The target is 2,4-dienoyl-CoA reductase from Actinomycetes.

Target sequence: MSALFEPYTLRSLTIPNRVWMAPMCQYSADETGPDVGVPNDWHFSHLAARATGGTGLILVEATAVSPEGRISPADLGIWNDTQVEAFRRITRFLASQGTIAGVQLAHAN

Starting minibinder: RRVEIVIDINEDDLGDRVVNVDVDDDDVDVVAWAWKEGGIINVILIYRFTSSSSSSASLRVRLRIR

Structure prediction before any mutation:
Amino acid sequence: MSALFEPYTLRSLTIPNRVWMAPMCQYSADETGPDVGVPNDWHFSHLAARATGGTGLILVEATAVSPEGRISPADLGIWNDTQVEAFRRITRFLASQGTIAGVQLAHAN
Amino acid sequence: RRVEIVIDINEDDLGDRVVNVDVDDDDVDVVAWAWKEGGIINVILIYRFTSSSSSSASLRVRLRIR
Repeated sequence: MSALFEPYTLRSLTIPNRVWMAPMCQYSADETGPDVGVPNDWHFSHLAARATGGTGLILVEATAVSPEGRISPADLGIWNDTQVEAFRRITRFLASQGTIAGVQLAHAN
Repeated sequence: RRVEIVIDINEDDLGDRVVNVDVDDDDVDVVAWAWKEGGIINVILIYRFTSSSSSSASLRVRLRIR
């Protein structure tokens, strides 16, 4: 049996396997307008497919905590309520599949 | 409901270190690491809600940089 299917314990968190997804920038968020930086159906589909496939840990791509800290104008954000709620939809689905969620936060200055 | 995570970043201590994370809800497990590369502060944040009554909540994150 491959070690990839063995759990991994990270402090208080047990990740169910060692098949993990690294943060992968998609450059697909709106750059302006009311949905700037909001995770959309592309991001959901991309992440959900890996969760359904049994990935133990998924790290969401680089996500800014402020609009001025974005690396690119198409970065995801988590600085407004619309973005936060879209992330909640994604993380709720990942949890339903047994996937541990994480995110790479980035602040460029 | 919302869970707020505050991540304290001391730029003098950045490296592959576990950073201080303040959480306003004791039903969430959090692990975070921070580093600086090319003028960008990066944090890997991994979290899981431990309460069976709420499998997920809205996550609010704030970086506090010193």

All structures and binding changes here are computed rather than measured, and reflect how a predictive model judges each variant's interface.

## Mutant 1

The binder takes I41H, I44L and L59W. In its third strand, Ile41 pairs backbones with target His107, and Ile44 rests against target Leu59 and Gln104. The binder's own Leu59, in the fourth strand, grazes target Ile78 and Val84.

If these mutations were made, binding would be expected to suffer badly. The binder can no longer be placed reliably, so there are no contacts to identify a culprit, and the starting design stays.

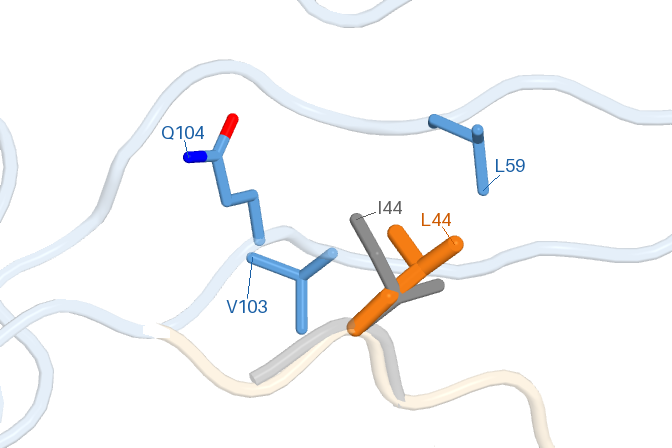
I44L beside target Leu59, Val103 and Gln104, with the old side chain gray, the new one orange and target residues blue. The close-ups each come from a single predicted structure, whose polar contacts are dashed; a bond that most other predictions lack is treated as absent in the text.

## Mutant 2

Next come V18E, Y47F and S58A. Binder Val18 leans from a loop onto target Arg11, Tyr47 touches target Thr91 and pairs backbones with Ala101, and Ser58 hydrogen-bonds to target Glu85.

The change seems to help predicted binding, and all three mutations carry forward. Glu18 adds a salt bridge to target Arg11, Phe47 keeps the backbone bond and settles against target Ala101 and Gly102, and Ala58 gives up the hydrogen bond. Either the charge pair or the seating of a less polar ring could explain the gain.

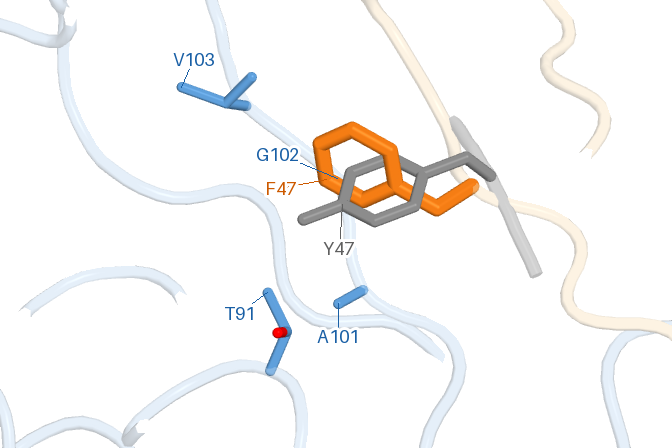
Y47F with target Thr91, Ala101, Gly102 and Val103.

## Mutant 3

This mutant adds W33F, I44L, R48D and S56D. Binder Trp33 has no steady partner, Ile44 touches target Leu59 and Gln104, and Arg48 lies against target Leu13 while hydrogen-bonding to the Ser12 backbone. Ser56 makes a backbone hydrogen bond with target Arg88.

The predicted affinity exceeds that of the best design so far, and all four mutations are kept. Phe33 reaches target Leu10, Leu44 retains target Leu59, and Asp48 touches target Leu13 and Ile100. Asp56 adds salt bridges to Arg88 and Arg92 on a target helix, although binder Arg2 loses its bridge to target Asp81. Better hydrophobic fit and charge matching are both plausible contributors.

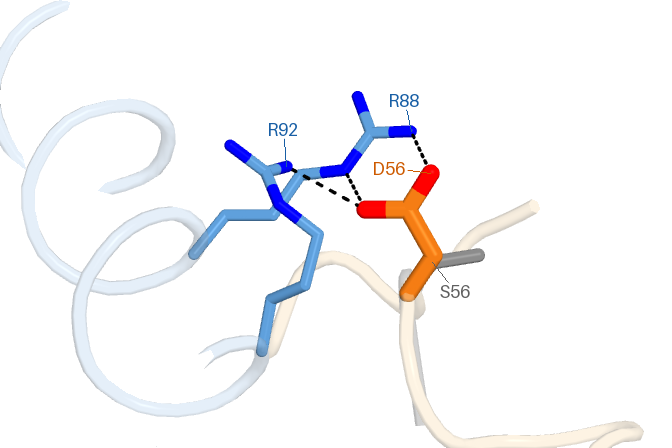
S56D with target Arg88 and Arg92.

## Mutant 4

Here the mutations are F33V, I46H and F47Y. Binder Phe33 and Ile46 cover target leucines, the first Leu10 and the second Leu13 and Leu57, while Phe47 lies against target Thr91, Ala101 and Gly102.

Were these made, binding would be predicted to weaken greatly. No dependable complex emerges. I suspect the polar histidine among leucines, since tyrosine at 47 is compatible with the starting interface, but shrinking Phe33 may also matter.

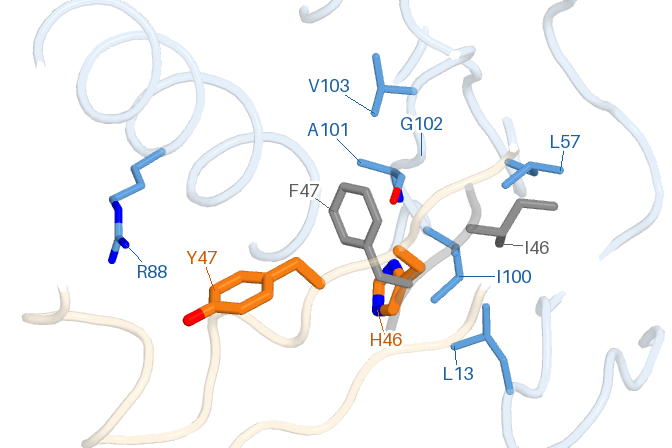
I46H and F47Y with target Leu13, Leu57, Arg88 and Ile100 through Val103.

## Mutant 5

This one combines D29R, I40A, D48G and D56N. Binder Asp29 touches target Ser12 and Leu13, Ile40 meets target Ile71 and Ala108, Asp48 meets target Leu13 and Ile100, and Asp56 bridges target Arg88 and Arg92.

The changes seem to do little to predicted binding and are not adopted. Arg29 and Gly48 make only glancing contact, Ala40 keeps both partners, and Asn56 hydrogen-bonds to both arginines. Neutral hydrogen bonds can apparently stand in for the salt bridges, though new contacts from binder Phe49 to target Thr91 and Ala95 may compensate.

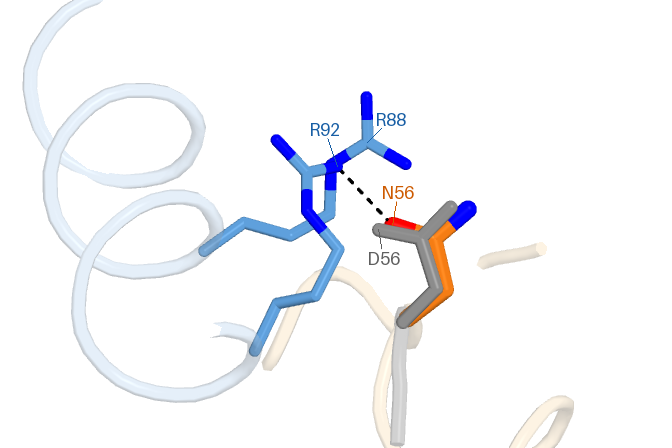
D56N with target Arg88 and Arg92.

## Mutant 6

The mutations are L45N, S55M and A57T. Binder Leu45 pairs backbones with target Val103 and nestles against both Val103 and Leu105. Ser55 and Ala57, in a binder loop, only brush the target helix around Thr91.

The predicted affinity trails far behind that of the best design so far. Asn45 keeps the backbone bond but loses both side-chain contacts, and neither new loop residue finds a steady partner. A polar amide probably suits this greasy patch poorly, even with the strands still paired.

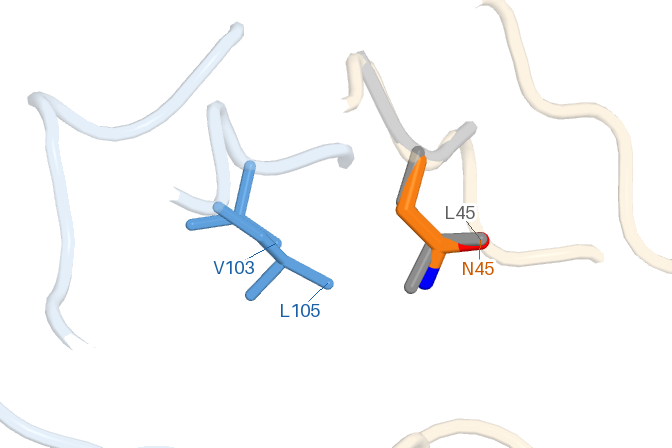
L45N with target Val103 and Leu105.

## Mutant 7

Now the binder carries E18V, T50R and D56S. Its Glu18 forms a salt bridge with target Arg11, Thr50 touches target Gly98, and Asp56 bridges target Arg88 and Arg92.

With these mutations, binding would be expected to stay about the same, so the best design so far stands. The salt bridges disappear, Ser56 keeps the backbone bond to target Arg88, and Arg50 just grazes target Ser12. Because two of these are reversions, the earlier gains may owe more to the accompanying mutations than to the charge pairs.

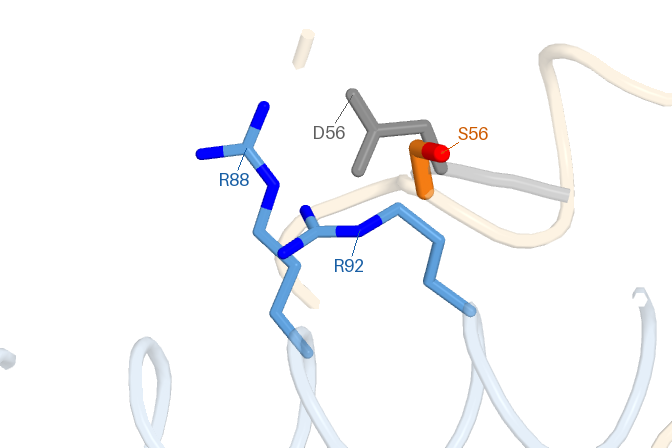
D56S with target Arg88 and Arg92.

## Mutant 8

This set is V31I, F33S, D56E and L59E. In the binder's second strand, Val31 touches target Arg11 and Leu13, and Phe33 covers target Leu10. Asp56 bridges target Arg88 and Arg92, and binder Leu59 meets target Ile78.

The combination seems to hurt predicted binding severely. Ile31 picks up target Leu10 as Ser33 lets it go, Glu56 forms neither salt bridge, and Glu59 scarcely reaches the target. Making two hydrophobic strand positions polar is the likelier cause, given that the bridges at 56 appear dispensable.

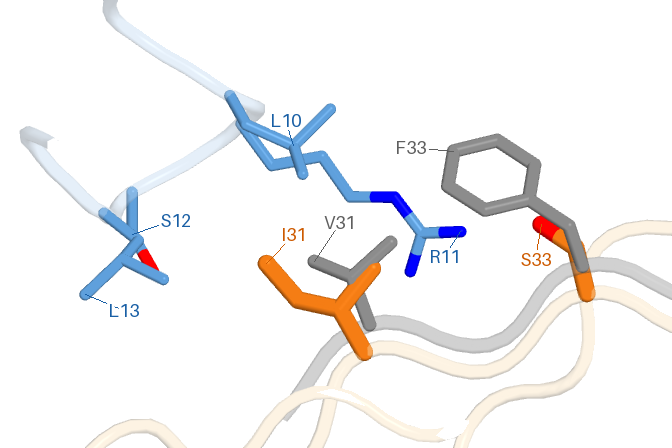
V31I and F33S with target Leu10, Arg11, Ser12 and Leu13.

## Mutant 9

Consider G39V, T50V and L63A. Binder Gly39 hovers near target His107 through Asn109, Thr50 touches target Gly98, and Leu63 rests on target Val65.

The modelled affinity falls below that of the best design so far. Val39 gains a backbone hydrogen bond with target Asn109, but Val50 has no steady partner and Ala63 hardly reaches target Val65. The lost packing may outweigh the extra bond.

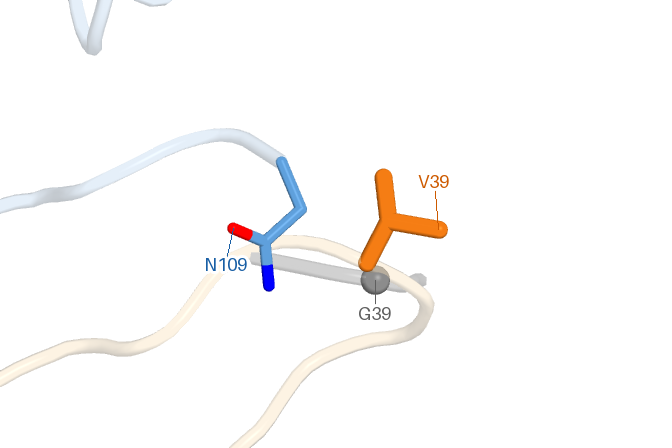
G39V with target Asn109.

## Mutant 10

The binder receives V31L, F47R, S55N and A58V. Its Val31 touches target Arg11 and Leu13, Phe47 lies against target Thr91, Ala101 and Gly102, and Ser55 and Ala58 skim the target helix.

If these were made, predicted binding would be heavily compromised. Leu31 adds target Leu10 and Val58 meets target Arg88, but Arg47 retains only the backbone bond to target Ala101. A flexible, charged chain is probably a poor substitute for a flat ring lying over small residues.

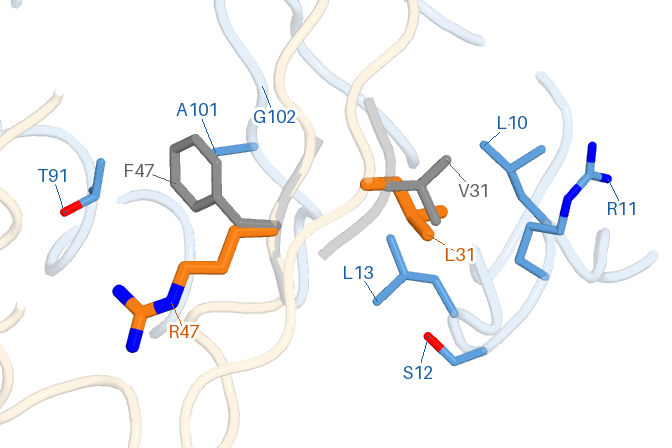
F47R and V31L with target Leu10 through Leu13, Thr91, Ala101 and Gly102.

## Mutant 11

Here we have D29L, L45F, D56S and L59G. Binder Asp29 touches target Ser12 and Leu13, and Leu45 sits against target Val103 and Leu105. Asp56 bridges target Arg88 and Arg92, while binder Leu59 meets target Ile78.

The changes seem to do great harm to predicted binding, leaving no trustworthy arrangement to inspect. Serine at 56 has been tolerated, so suspicion falls more on crowding by Phe45 or on Gly59 loosening the fourth strand.

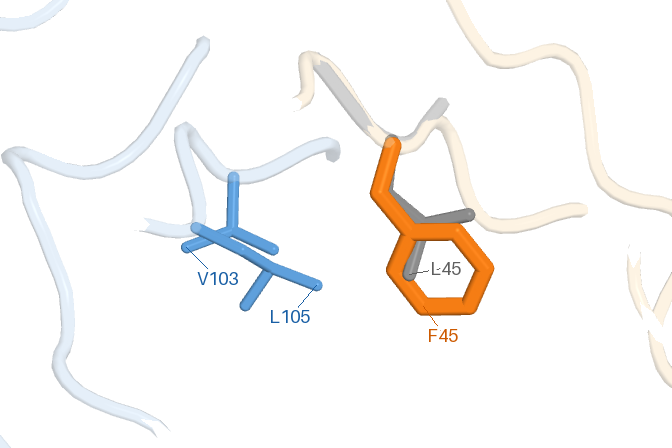
L45F with target Val103 and Leu105.

## Mutant 12

This mutant brings I40S, L44M, A57Q and L63K. Binder Ile40 touches target Ile71 and Ala108, Leu44 meets target Leu59, Ala57 brushes target Arg88 and Thr91, and Leu63 rests on target Val65.

The computed affinity is far lower than that of the best design so far. Ser40 loses target Ile71, and binder Val43 loses its packing against target Leu105. Met44 adds target Gln104, Lys63 hydrogen-bonds to target His107, and Gln57 stays peripheral. Since alanine is tolerated at 40, added polarity there or at 63 looks a better explanation than lost bulk.

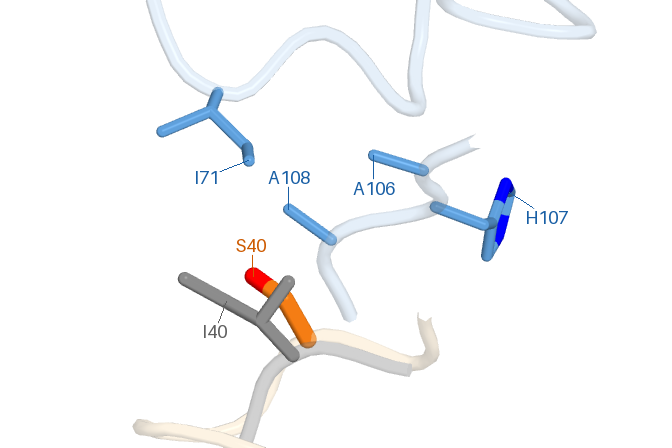
I40S with target Ile71, Ala106, His107 and Ala108.

## Mutant 13

The mutations are L45F, D48E, A58V and L63R. Binder Leu45 contacts target Val103 and Leu105, Asp48 touches target Leu13 and Ile100, Ala58 skims the target helix, and Leu63 meets target Val65.

Were these introduced, binding would be expected to drop sharply. The model cannot place the binder with confidence, so contacts offer no explanation. Both mutants with Phe45 behave this way, which suggests, without isolating it, that the ring fits poorly.

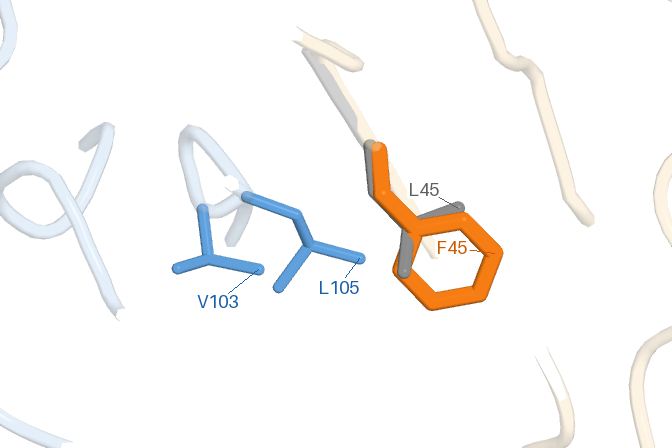
L45F beside target Val103 and Leu105.

## Mutant 14

Next are I40M, F49I, D56L and L59V. Binder Ile40 touches target Ile71 and Ala108, and Phe49 grazes target Thr91 and Ala95. Asp56 bridges target Arg88 and Arg92, and binder Leu59 meets target Ile78.

This set seems to hurt predicted binding a great deal. Met40 adds target Ala106, but Ile49 shifts toward target Leu13 and Ile100, Leu56 cannot form salt bridges, and Val59 only brushes target Ile78 and Val84. Binder Phe47 also loses target Thr91, so several small losses along the helix may add up.

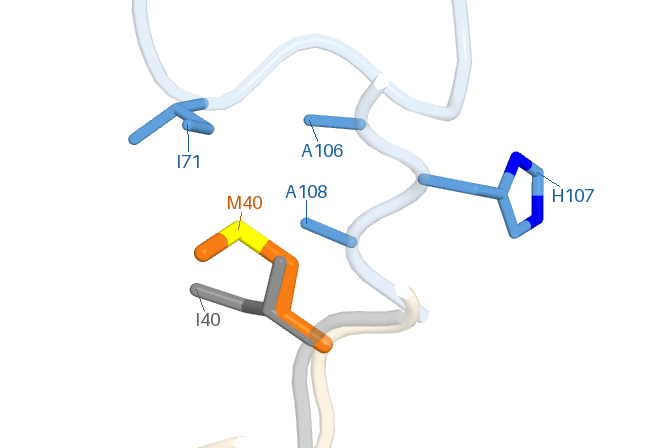
I40M with target Ile71, Ala106, His107 and Ala108.

## Mutant 15

This one has F33W, I40V and V61P. Binder Phe33 covers target Leu10, Ile40 touches target Ile71 and Ala108, and Val61 lies against target Ile78.

The predicted affinity trails that of the best design so far. All three positions keep their partners and Pro61 adds target Leu105, so their contacts do not explain the loss. Proline lacks a backbone NH and may distort the fourth strand, where binder Leu59 slips off target Ile78.

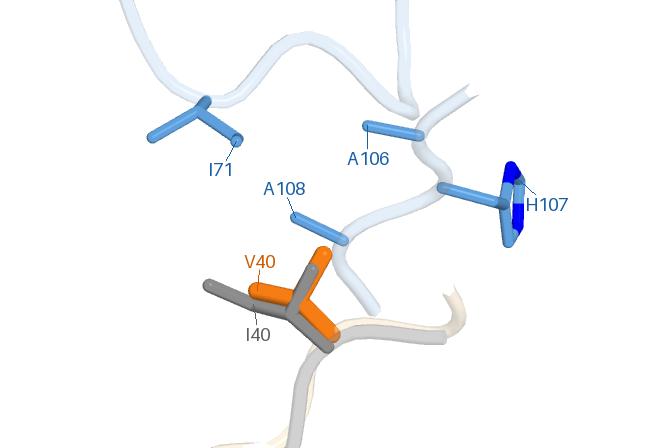
I40V with target Ile71, Ala106, His107 and Ala108.

## Mutant 16

The binder takes I7E, I41V and L45T. Its Ile7, in the first strand, just reaches target Leu105, and Ile41 pairs backbones with target His107. Leu45 pairs with target Val103 and touches Leu105 as well.

If these were made, predicted binding would be severely impaired. No reliable bound structure results. Thr45 is shorter and more polar than leucine, and Glu7 could put a charge near the same hydrophobic patch or upset the binder's fold, so either might be responsible.

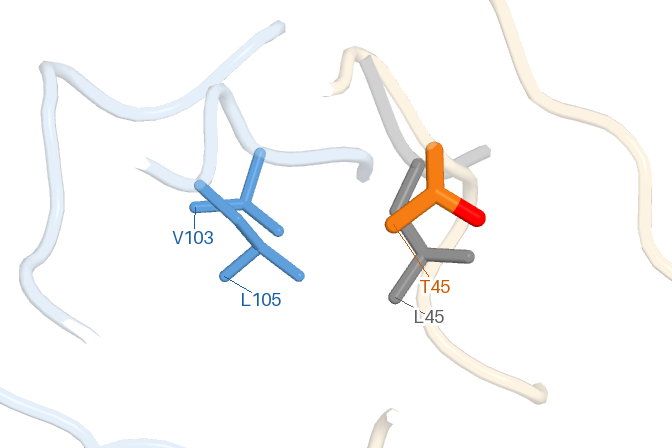
L45T with target Val103 and Leu105.

## Mutant 17

Here the mutations are F33L, I41F and L44G. Binder Phe33 covers target Leu10, Ile41 pairs backbones with target His107, and Leu44 rests on target Leu59.

The change seems to weaken predicted binding. Phe41 preserves the backbone bond, but Leu33 has no steady contact and Gly44 merely grazes target Val103. Uncovering two target leucines is the likely cost.

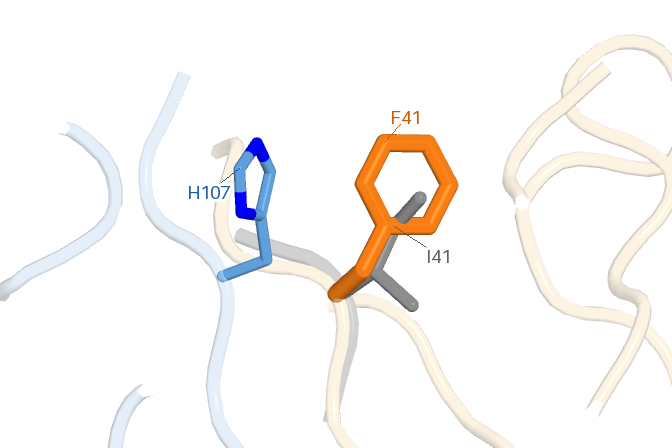
I41F with target His107.

## What the target wants

The best design overall is mutant 3, which carries V18E, W33F, I44L, Y47F, R48D, S56D and S58A. It is predicted to bind far better than the start, with a confidently modelled interface.

Final sequence: RRVEIVIDINEDDLGDREVNVDVDDDDVDVVAFAWKEGGIINVLLIFDFTSSSSSDAALRVRLRIR

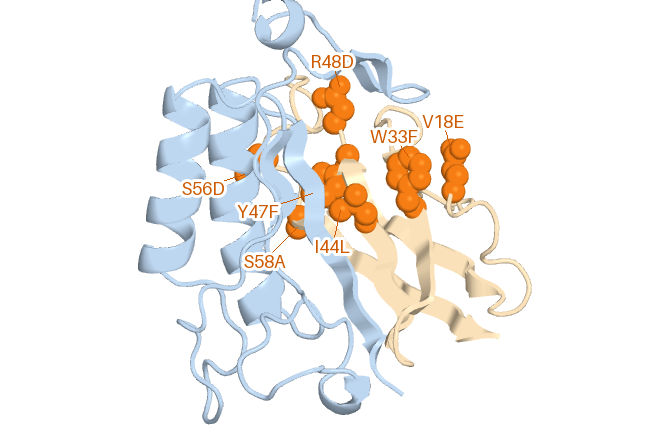
The whole final complex, with the target pale blue, the binder pale orange and side chains that differ from the start as orange spheres.

The predictions favor a binder that pairs a strand with the target's, joining the backbones of binder positions 41, 43, 45 and 47 to target His107, Leu105, Val103 and Ala101. Side-chain preferences are inferences, because mutations always come in groups. Among the clearest is leucine at 45, against target Val103 and Leu105: every mutant with a polar or aromatic replacement fares far worse. Alongside it, the predictions favor phenylalanine at 47 and aliphatic residues at 44 and 46, facing the target's leucines.

On the flanking strands they favor binder Phe33 over target Leu10, binder Leu59 and Val61 against target Ile78, and Leu63 on target Val65. Every mutant that replaces binder Leu59 also does far worse. Loop positions 18, 29, 48, 50 and 56 are more forgiving, and the salt bridges from 18 and 56 appear optional. For predicted binding, the things to avoid are polar or charged residues at the hydrophobic strand positions, glycine or proline within the strands, and giving up nonpolar packing for an extra hydrogen bond.